# Shaping a minibinder against a PadR-family regulator

Our target was a DNA-binding transcriptional regulator of the PadR family, from Eubacteriales; the sequence used may represent just one domain. Its binding site spanned a helical surface rich in tyrosines and basic residues, neighboring strands bearing a tryptophan and two lysines, and a loop with two consecutive prolines.

Target sequence: MLDFNKCPCSGSNLDKFIQPLILAILAQEDLYGYKIIQRIAESPMFKGHKPDRTGVYRFLKTMEQRGLVESSWFMIETPPAKKFYHLTNTGLKCLSLWIATLEEYHQSIGMMVEEIREVYAKTKCGKDNLKQIED

We started from a helical minibinder of 63 residues: SLKELFERMRKVFEDYMKGDNKYGDPELTYIFDEMAEASDNKDYELAKEKLEEFEEKWKKVRQ

The predicted pose of the binder on its target:
């Protein structure tokens, strides 16, 4: 039996937005991965849910390999050291490009919503639902 | 002892940094950060558990 709460149609797949969130977070302050995950969960898009932890660390590794972020090890008083990340100039440029890309996504998603509404309104289920609202 | 635990964490870090681990394995980096958070919170039982988890995982990655 299908559980819609586990289906992507309930909004459970946000992985494609992790990279621009990491860039935005690090534009504000240098952090290590554990704190970056907490900051992602605080984003309104994640509604307090923590992202996949291993996935975030994989994003950080790839982003460093591409020069979008850099890391250094820092020990405050006691071991072990923490791997802090900071945004590079290339990473900041990438963040600015994400703004334009996300604006395009927003517009395209709006068009898709309207298309799907029109298709749904023509189905038997959609027509029945519209009758309940119209009067 | 606490002194002994700190020396083990220091040595594991030094040995890890000798290798070609510039970007690091994502899982290993996560476990290391958990160890660091536990140590900051003075939860040394958890910190030792994470150190042992790191050591075992790192051994498998090196194979």
């Amino acid at each position: 039996m299908l559980d819609f709460n586990k289906c992507p149609c309930s909004g459970s797949n946000l992985d494609k937005f992790i990279q621009p969130l990491i860039l935005a977070i690090l534009a504000q302050e240098d952090l290590y991965g554990y704190k970056i995950i907490q900051r992602i969960a605080e984003s309104p898009m994640f509604k307090g849910h923590k992202p996949d932890r291993t996935g975030v660390y994989r994003f950080l590794k790839t982003m460093e390999q591409r020069g979008l972020v850099e890391s250094s090890w820092f020990m405050i008083e006691t071991p072990p050291a923490k791997k802090f990340y900071h945004l590079t100039n290339t990473g900041l440029k990438c963040l600015s490009l994400w703004i334009a890309t996300l604006e395009e996504y927003h517009q395209s998603i709006g068009m898709m919503v309207e298309e799907i509404r029109e298709v749904y309104a023509k189905t038997k289920c959609g027509k029945d639902n519209l009758k309940q609202i119209e009067d | 002892s606490l002194k002994e635990l700190f020396e083990r964490m220091r040595k594991v870090f030094e040995d890890y940094m000798k290798g070609d681990n510039k970007y690091g394995d994502p899982e290993l980096t996560y476990i290391f950060d958990e160890m660091a958070e536990a140590s900051d919170n003075k939860d040394y039982e958890l910190a030792k558990e994470k150190l042992e988890e790191f050591e075992e995982k790192w051994k498998k990655v090196r194979q």

All structures and binding outcomes here were computational estimates, and none was measured. A script chose the edits, and each mutant was built on and compared with the current lead, meaning the best design up to that point.

## 1. Y23I and E34D

We began with two edits. Binder Tyr23, in a loop, lay against target Lys61, Glu64 and Gln65, while Glu34, in helix 2, formed a salt bridge with target Arg53.

The pair was predicted to be neutral and was not kept. Ile23 lost Gln65 but preserved a backbone hydrogen bond to target Lys83, and Asp34 kept the salt bridge. Those surviving contacts may have sufficed, although binder Tyr30 lost its hydrogen bond to Arg53.

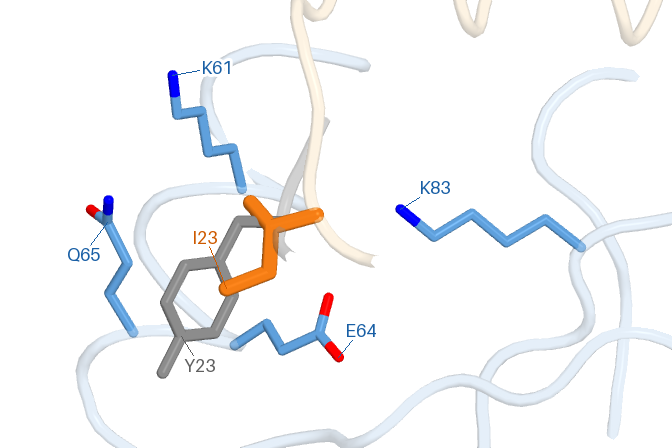
Y23I, with the old side chain in gray, the new one in orange, and target Lys61, Glu64, Gln65 and Lys83 in blue. Dashes in these pictures mark polar contacts in a single prediction; the text goes by what most predictions agree on, which may be fewer bonds.

## 2. E27F

Next, phenylalanine replaced binder Glu27, a helix 2 residue that only grazed target Thr54.

The calculation had no preference, so the current lead stayed. The ring likewise hardly reached Thr54, suggesting a peripheral position. Elsewhere, binder Asp33 gained a hydrogen bond to the backbone of target Gly33, without evident benefit.

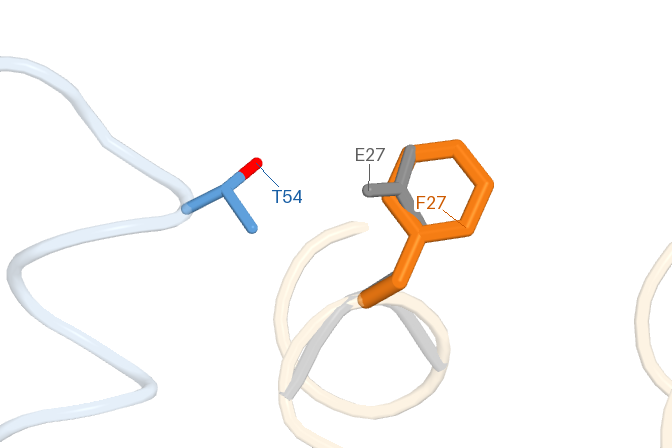
E27F beside target Thr54.

## 3. D33E and E34D

Here two neighboring acids in helix 2 traded lengths. Binder Asp33 had touched target Tyr32 and Tyr57, hydrogen-bonding to the latter, and Glu34 had paired with target Arg53.

By the model, this mutant was less likely to bind, and it was dropped. It could not be placed reliably on the target, leaving us no contacts to interpret. Since E34D had been tolerated in mutant 1, suspicion fell on the longer side chain at position 33.

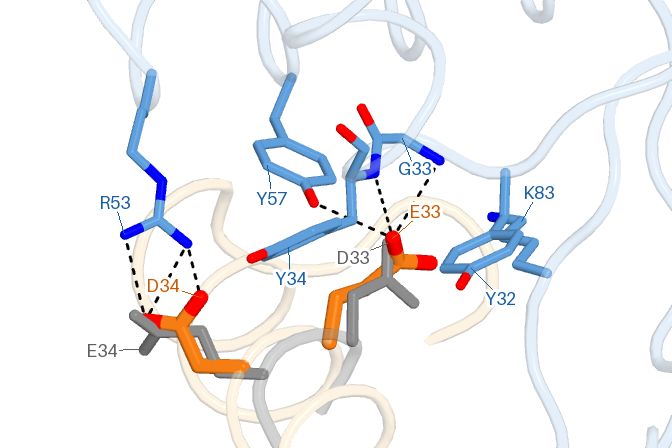
D33E and E34D with target Tyr32, Gly33, Tyr34, Arg53, Tyr57 and Lys83.

## 4. Y30F

This edit removed the hydroxyl from binder Tyr30, which rested on target Arg53 and Tyr57 from helix 2 and hydrogen-bonded to the arginine.

The predicted effect was neutral, and tyrosine stayed. Phe30 still leaned on both residues, so the hydrogen bond appeared dispensable.

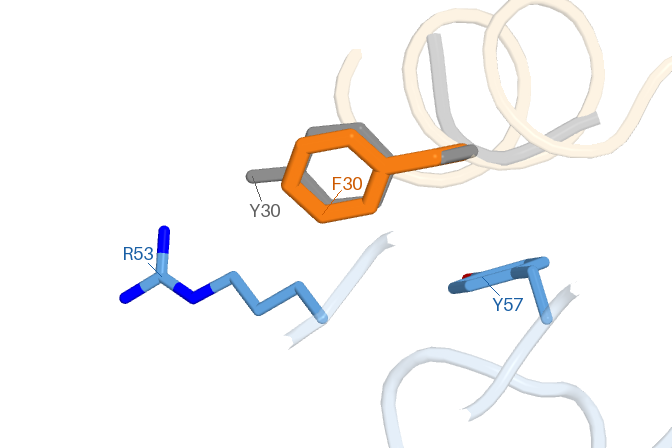
Y30F next to target Arg53 and Tyr57.

## 5. M17Q and Y30E

Now two helices changed together. Binder Met17, in helix 1, had sat against target Trp73, and Tyr30 against target Arg53 and Tyr57.

The calculation favored the pair, which became the current lead. Gln17 only brushed Trp73, while Glu30 kept both neighbors and added a hydrogen bond to target Thr54. Binder Asp33 also bonded to the backbone of target Gly33. An acid plausibly suited this basic surface, but we could not assign the gain to either edit.

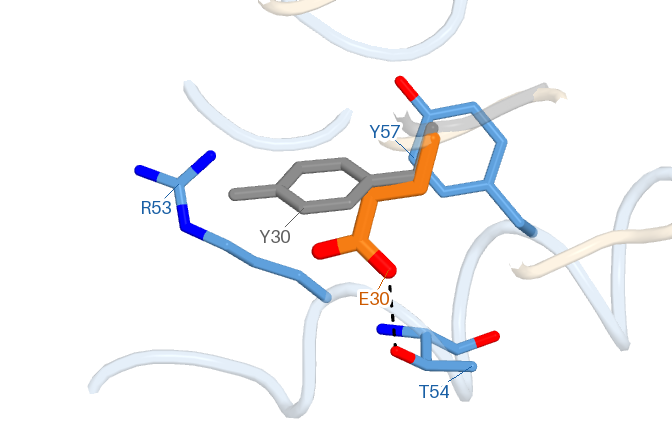
Y30E among target Arg53, Thr54 and Tyr57.

## 6. E30L

Leucine then replaced the binder's new Glu30, which had contacted target Arg53, Thr54 and Tyr57.

Binding was about as likely as before, by the model, and glutamate was retained. Leu30 lost Thr54 but stayed against Arg53 and Tyr57. All four residues tried here shared that packing, which suggested that neither the charge nor the Thr54 bond was essential.

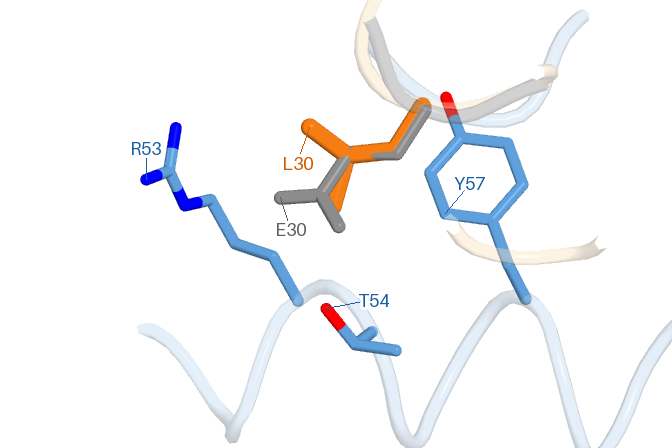
E30L with target Arg53, Thr54 and Tyr57.

## 7. F32Y

This edit added a hydroxyl to binder Phe32, a helix 2 residue nestled against target Trp73 and Pro80.

It was predicted to be beneficial and joined the current lead. Binder Tyr32 kept both contacts and hydrogen-bonded to the backbone of target Ala81. Elsewhere, binder Lys22 gained a backbone bond to target Lys83 and Asp40 settled against target Lys82, while Glu30 packed less on target Thr54. The likely advantage was a polar anchor added without sacrificing the ring.

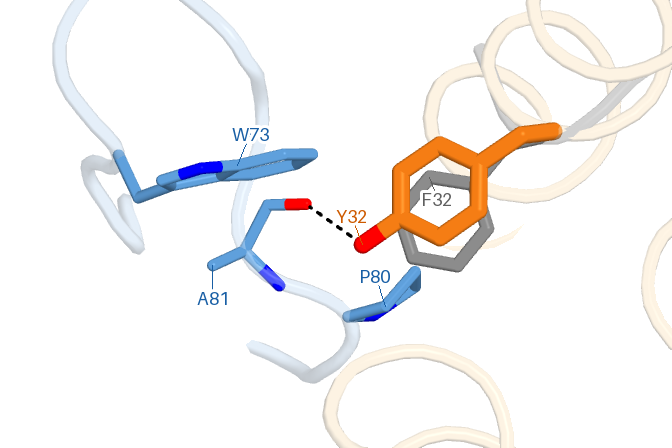
F32Y alongside target Trp73, Pro80 and Ala81.

## 8. Y32I and K42Y

Binder Tyr32, which touched target Trp73, Pro80 and Ala81, became isoleucine. Lys42, a binder loop residue with no consistent target partner, became tyrosine.

The calculation strongly disfavored this mutant, and it was discarded. The binder sat differently: Ile32 reached only Trp73, while Tyr42 met target Tyr34 and Pro79 and hydrogen-bonded to target Lys82. Either the lost ring or the added one could have driven the rearrangement.

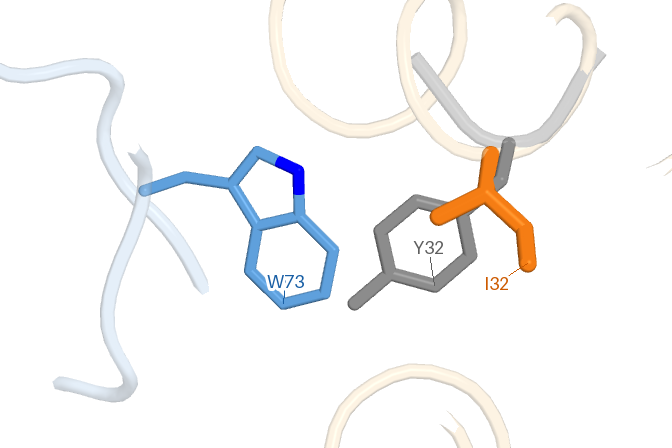
Y32I near target Trp73, with the old binder laid onto the new pose.

## 9. A36V

Binder Ala36, in helix 2, was tucked against target Pro80 and Lys82. Valine added two methyl groups there.

The edit was predicted to be deleterious, so alanine stayed. Val36 kept both neighbors, but in helix 1, binder Phe6 lost target Thr78 and Pro79, and Met9 also lost Pro79. The extra bulk probably wedged the target's loop away from that helix.

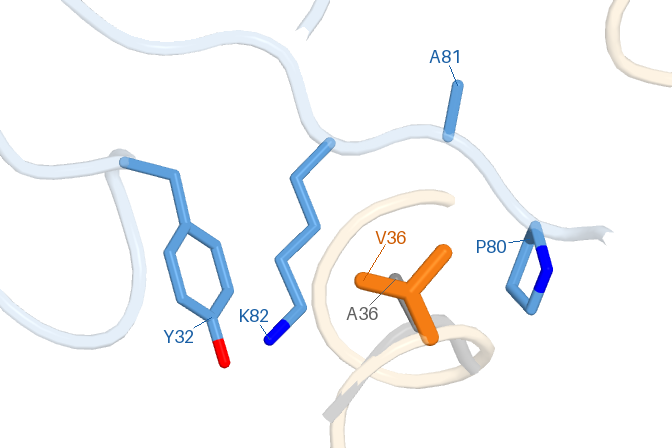
A36V with target Tyr32, Pro80, Ala81 and Lys82.

## 10. K42Y

Here we saw K42Y alone, replacing the binder loop lysine that had no lasting contact with the target.

The model rated this mutant far less likely to bind, and it was set aside. No trustworthy placement emerged, so contacts could not explain why. Because this edit alone sufficed for a large penalty, mutant 8 told us little about Y32I.

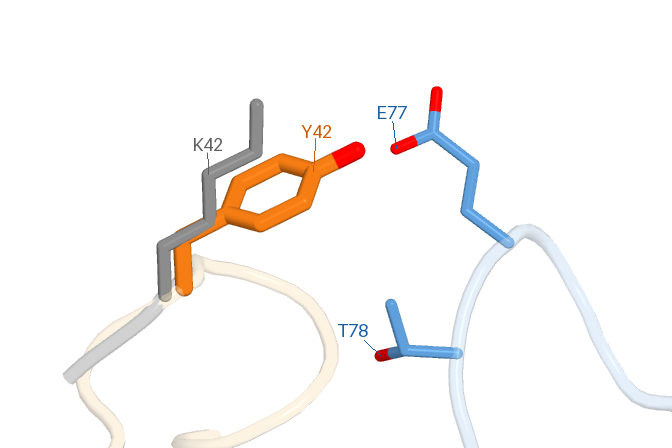
K42Y near target Glu77 and Thr78, with the mutant laid onto the earlier design's pose.

## 11. P26D and D33E

Both edits fell in helix 2. Binder Pro26 had rested on target Tyr57, Arg58 and Lys61. Asp33 had touched target Tyr32 and hydrogen-bonded to target Tyr57 and the backbone of Gly33 and Tyr34.

The pair was disfavored by the calculation and left behind. Asp26 formed salt bridges with Arg58 and Lys61 but left Tyr57; Glu33 kept the backbone bonds but lost its bond to Tyr57. Binder Tyr23 also slipped off target Lys61 and Glu64. New charge pairs apparently could not offset a poorer fit, though neither edit was isolated.

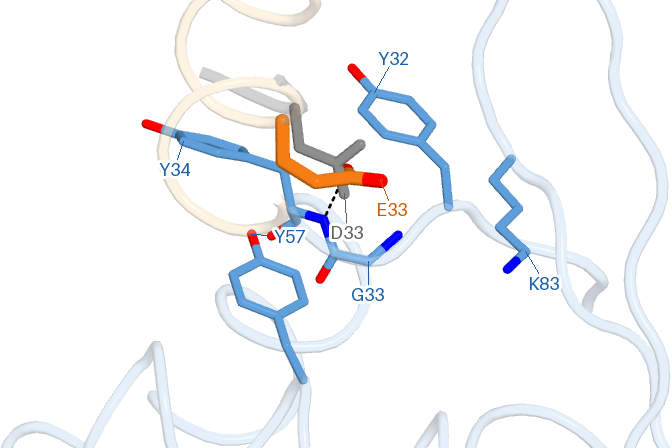
D33E among target Tyr32, Gly33, Tyr34, Tyr57 and Lys83.

## 12. K22N

Asparagine replaced binder Lys22, a loop residue whose backbone hydrogen-bonded to target Lys83.

The prediction was neutral, leaving the current lead in place. Asn22 made no persistent contact, and neighboring Tyr23 lost target Glu64, Gln65 and its own backbone bond to Lys83. These loop contacts seemed to contribute little.

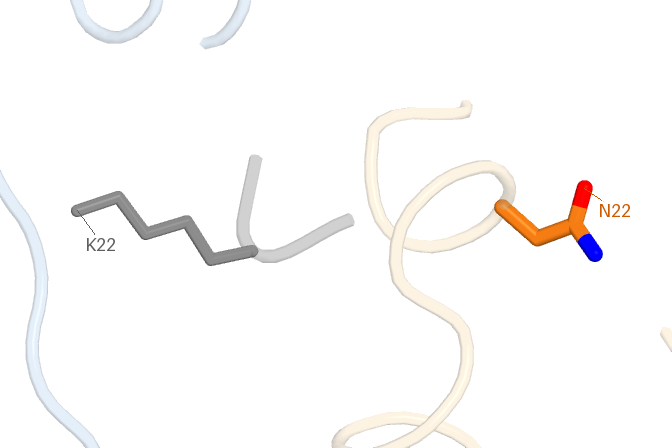
K22N, with the old binder laid onto the new pose and no target residue close enough to draw.

## 13. D33A and E37D

Two helix 2 acids were shortened. Binder Asp33 had bonded to target Tyr57, Gly33 and Tyr34. Glu37 had hydrogen-bonded to target Tyr32, touched Tyr34 and paired with Lys35.

Together the edits were predicted to be deleterious, and neither was kept. Asp37 retained its partners, whereas Ala33 merely touched Tyr57, and binder Tyr23 lost its bond to target Lys83. The missing hydrogen bonds at position 33 were the likelier cause, although E37D may have contributed.

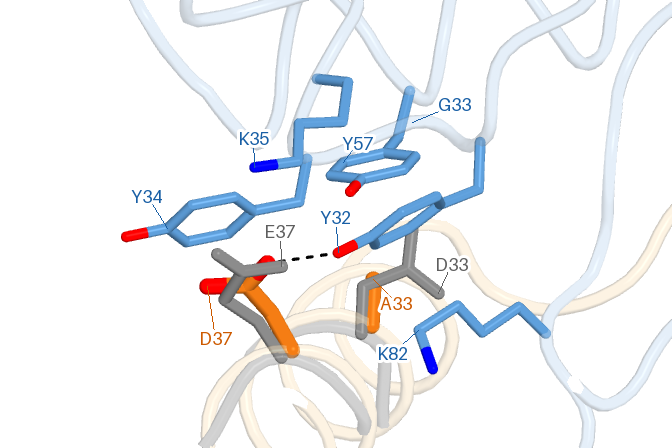
D33A and E37D with target Tyr32, Gly33, Tyr34, Lys35, Tyr57 and Lys82.

## 14. T29Q

Binder Thr29, in helix 2, had contacted only target Tyr57. This edit substituted the longer, unbranched stem of glutamine.

By the model, the mutant was more likely to bind, and it became the current lead. Gln29 reached both Tyr57 and target Lys83. Binder Asp40 gained a hydrogen bond to target Thr78, while Lys22 lost its bond to Lys83. The added reach may have helped by bridging the target's helix and strand.

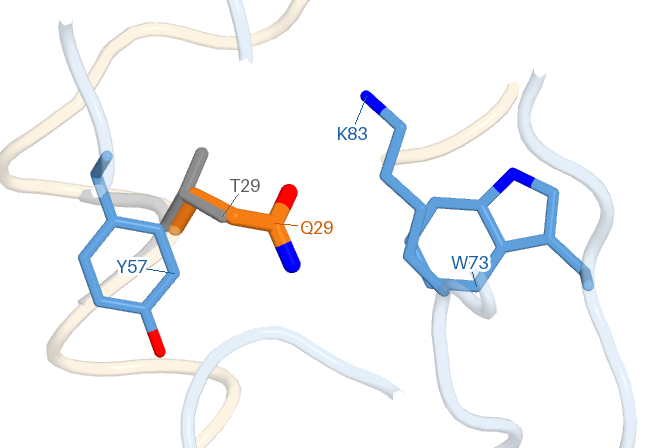
T29Q beside target Tyr57, Trp73 and Lys83.

## 15. S39F

Phenylalanine replaced binder Ser39, which hydrogen-bonded from helix 2 to target Thr78 and the backbone of Pro79.

The calculation disfavored the edit, and serine remained. Phe39 lay against target Pro80 without either bond. Despite some new packing elsewhere, binder Phe6 and Met9 lost the same loop contacts as with A36V, again suggesting crowding.

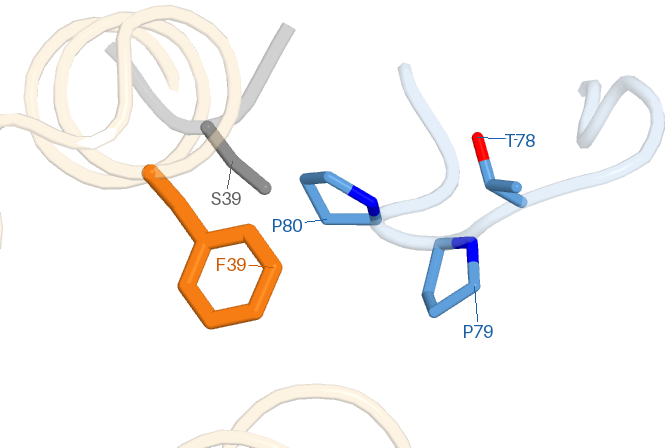
S39F with target Thr78, Pro79 and Pro80.

## 16. K22Q and Y23L

These edits returned us to the binder's loop, where Lys22 now only skimmed target Lys83. Tyr23 bonded to that lysine through its backbone and lay across target Lys61, Glu64 and Gln65.

The pair was neither favored nor disfavored by the calculation, and was not adopted. Gln22 had no stable partner, and Leu23 made just a backbone hydrogen bond to Lys61. Once more, this loop appeared forgiving.

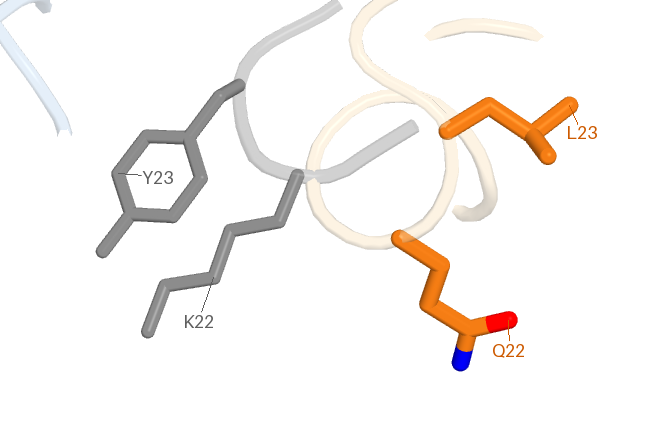
K22Q and Y23L, with the old binder laid onto the new pose and no target residue near enough to draw.

## What the target wanted

The best design overall was mutant 14, carrying M17Q, T29Q, Y30E and F32Y. By the model, it was far more likely to bind than the start, and its interface was predicted with confidence.

Final sequence: SLKELFERMRKVFEDYQKGDNKYGDPELQEIYDEMAEASDNKDYELAKEKLEEFEEKWKKVRQ

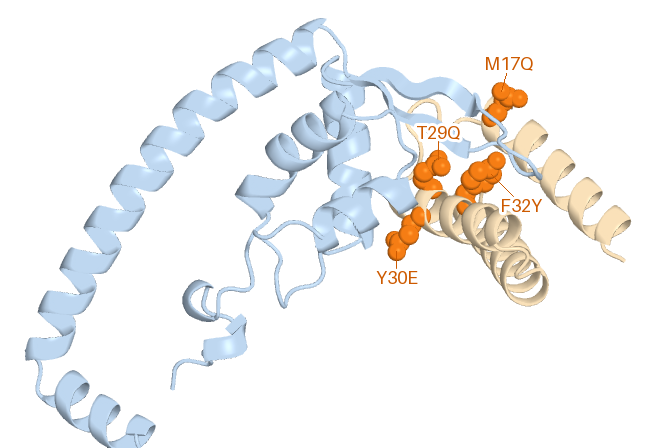
The final complex, with the target in pale blue, the binder in pale orange, and side chains that differ from the start as orange spheres.

So what did the predictions favor? Binder helix 2 carried most of the interface. The preferred residues were tyrosine at 32, adding a bond to the target's backbone to its ring packing, and glutamine at 29, spanning target Tyr57 and Lys83. Aspartate seemed best at 33, although it was only ever changed in pairs. Acids at binder positions 30, 34, 37 and 40 met target Arg53, Lys35 and Lys82, while Phe6, Met9 and Phe13 of helix 1 covered the target's proline loop and Trp73.

Binder positions 22, 23, 27 and 30 tolerated the alternatives tried. The predictions argued against tyrosine at 42, for reasons the contacts left open, and against bulk at 36 and 39, where a small alanine and a hydrogen-bonding serine appeared to leave room for the target's loop.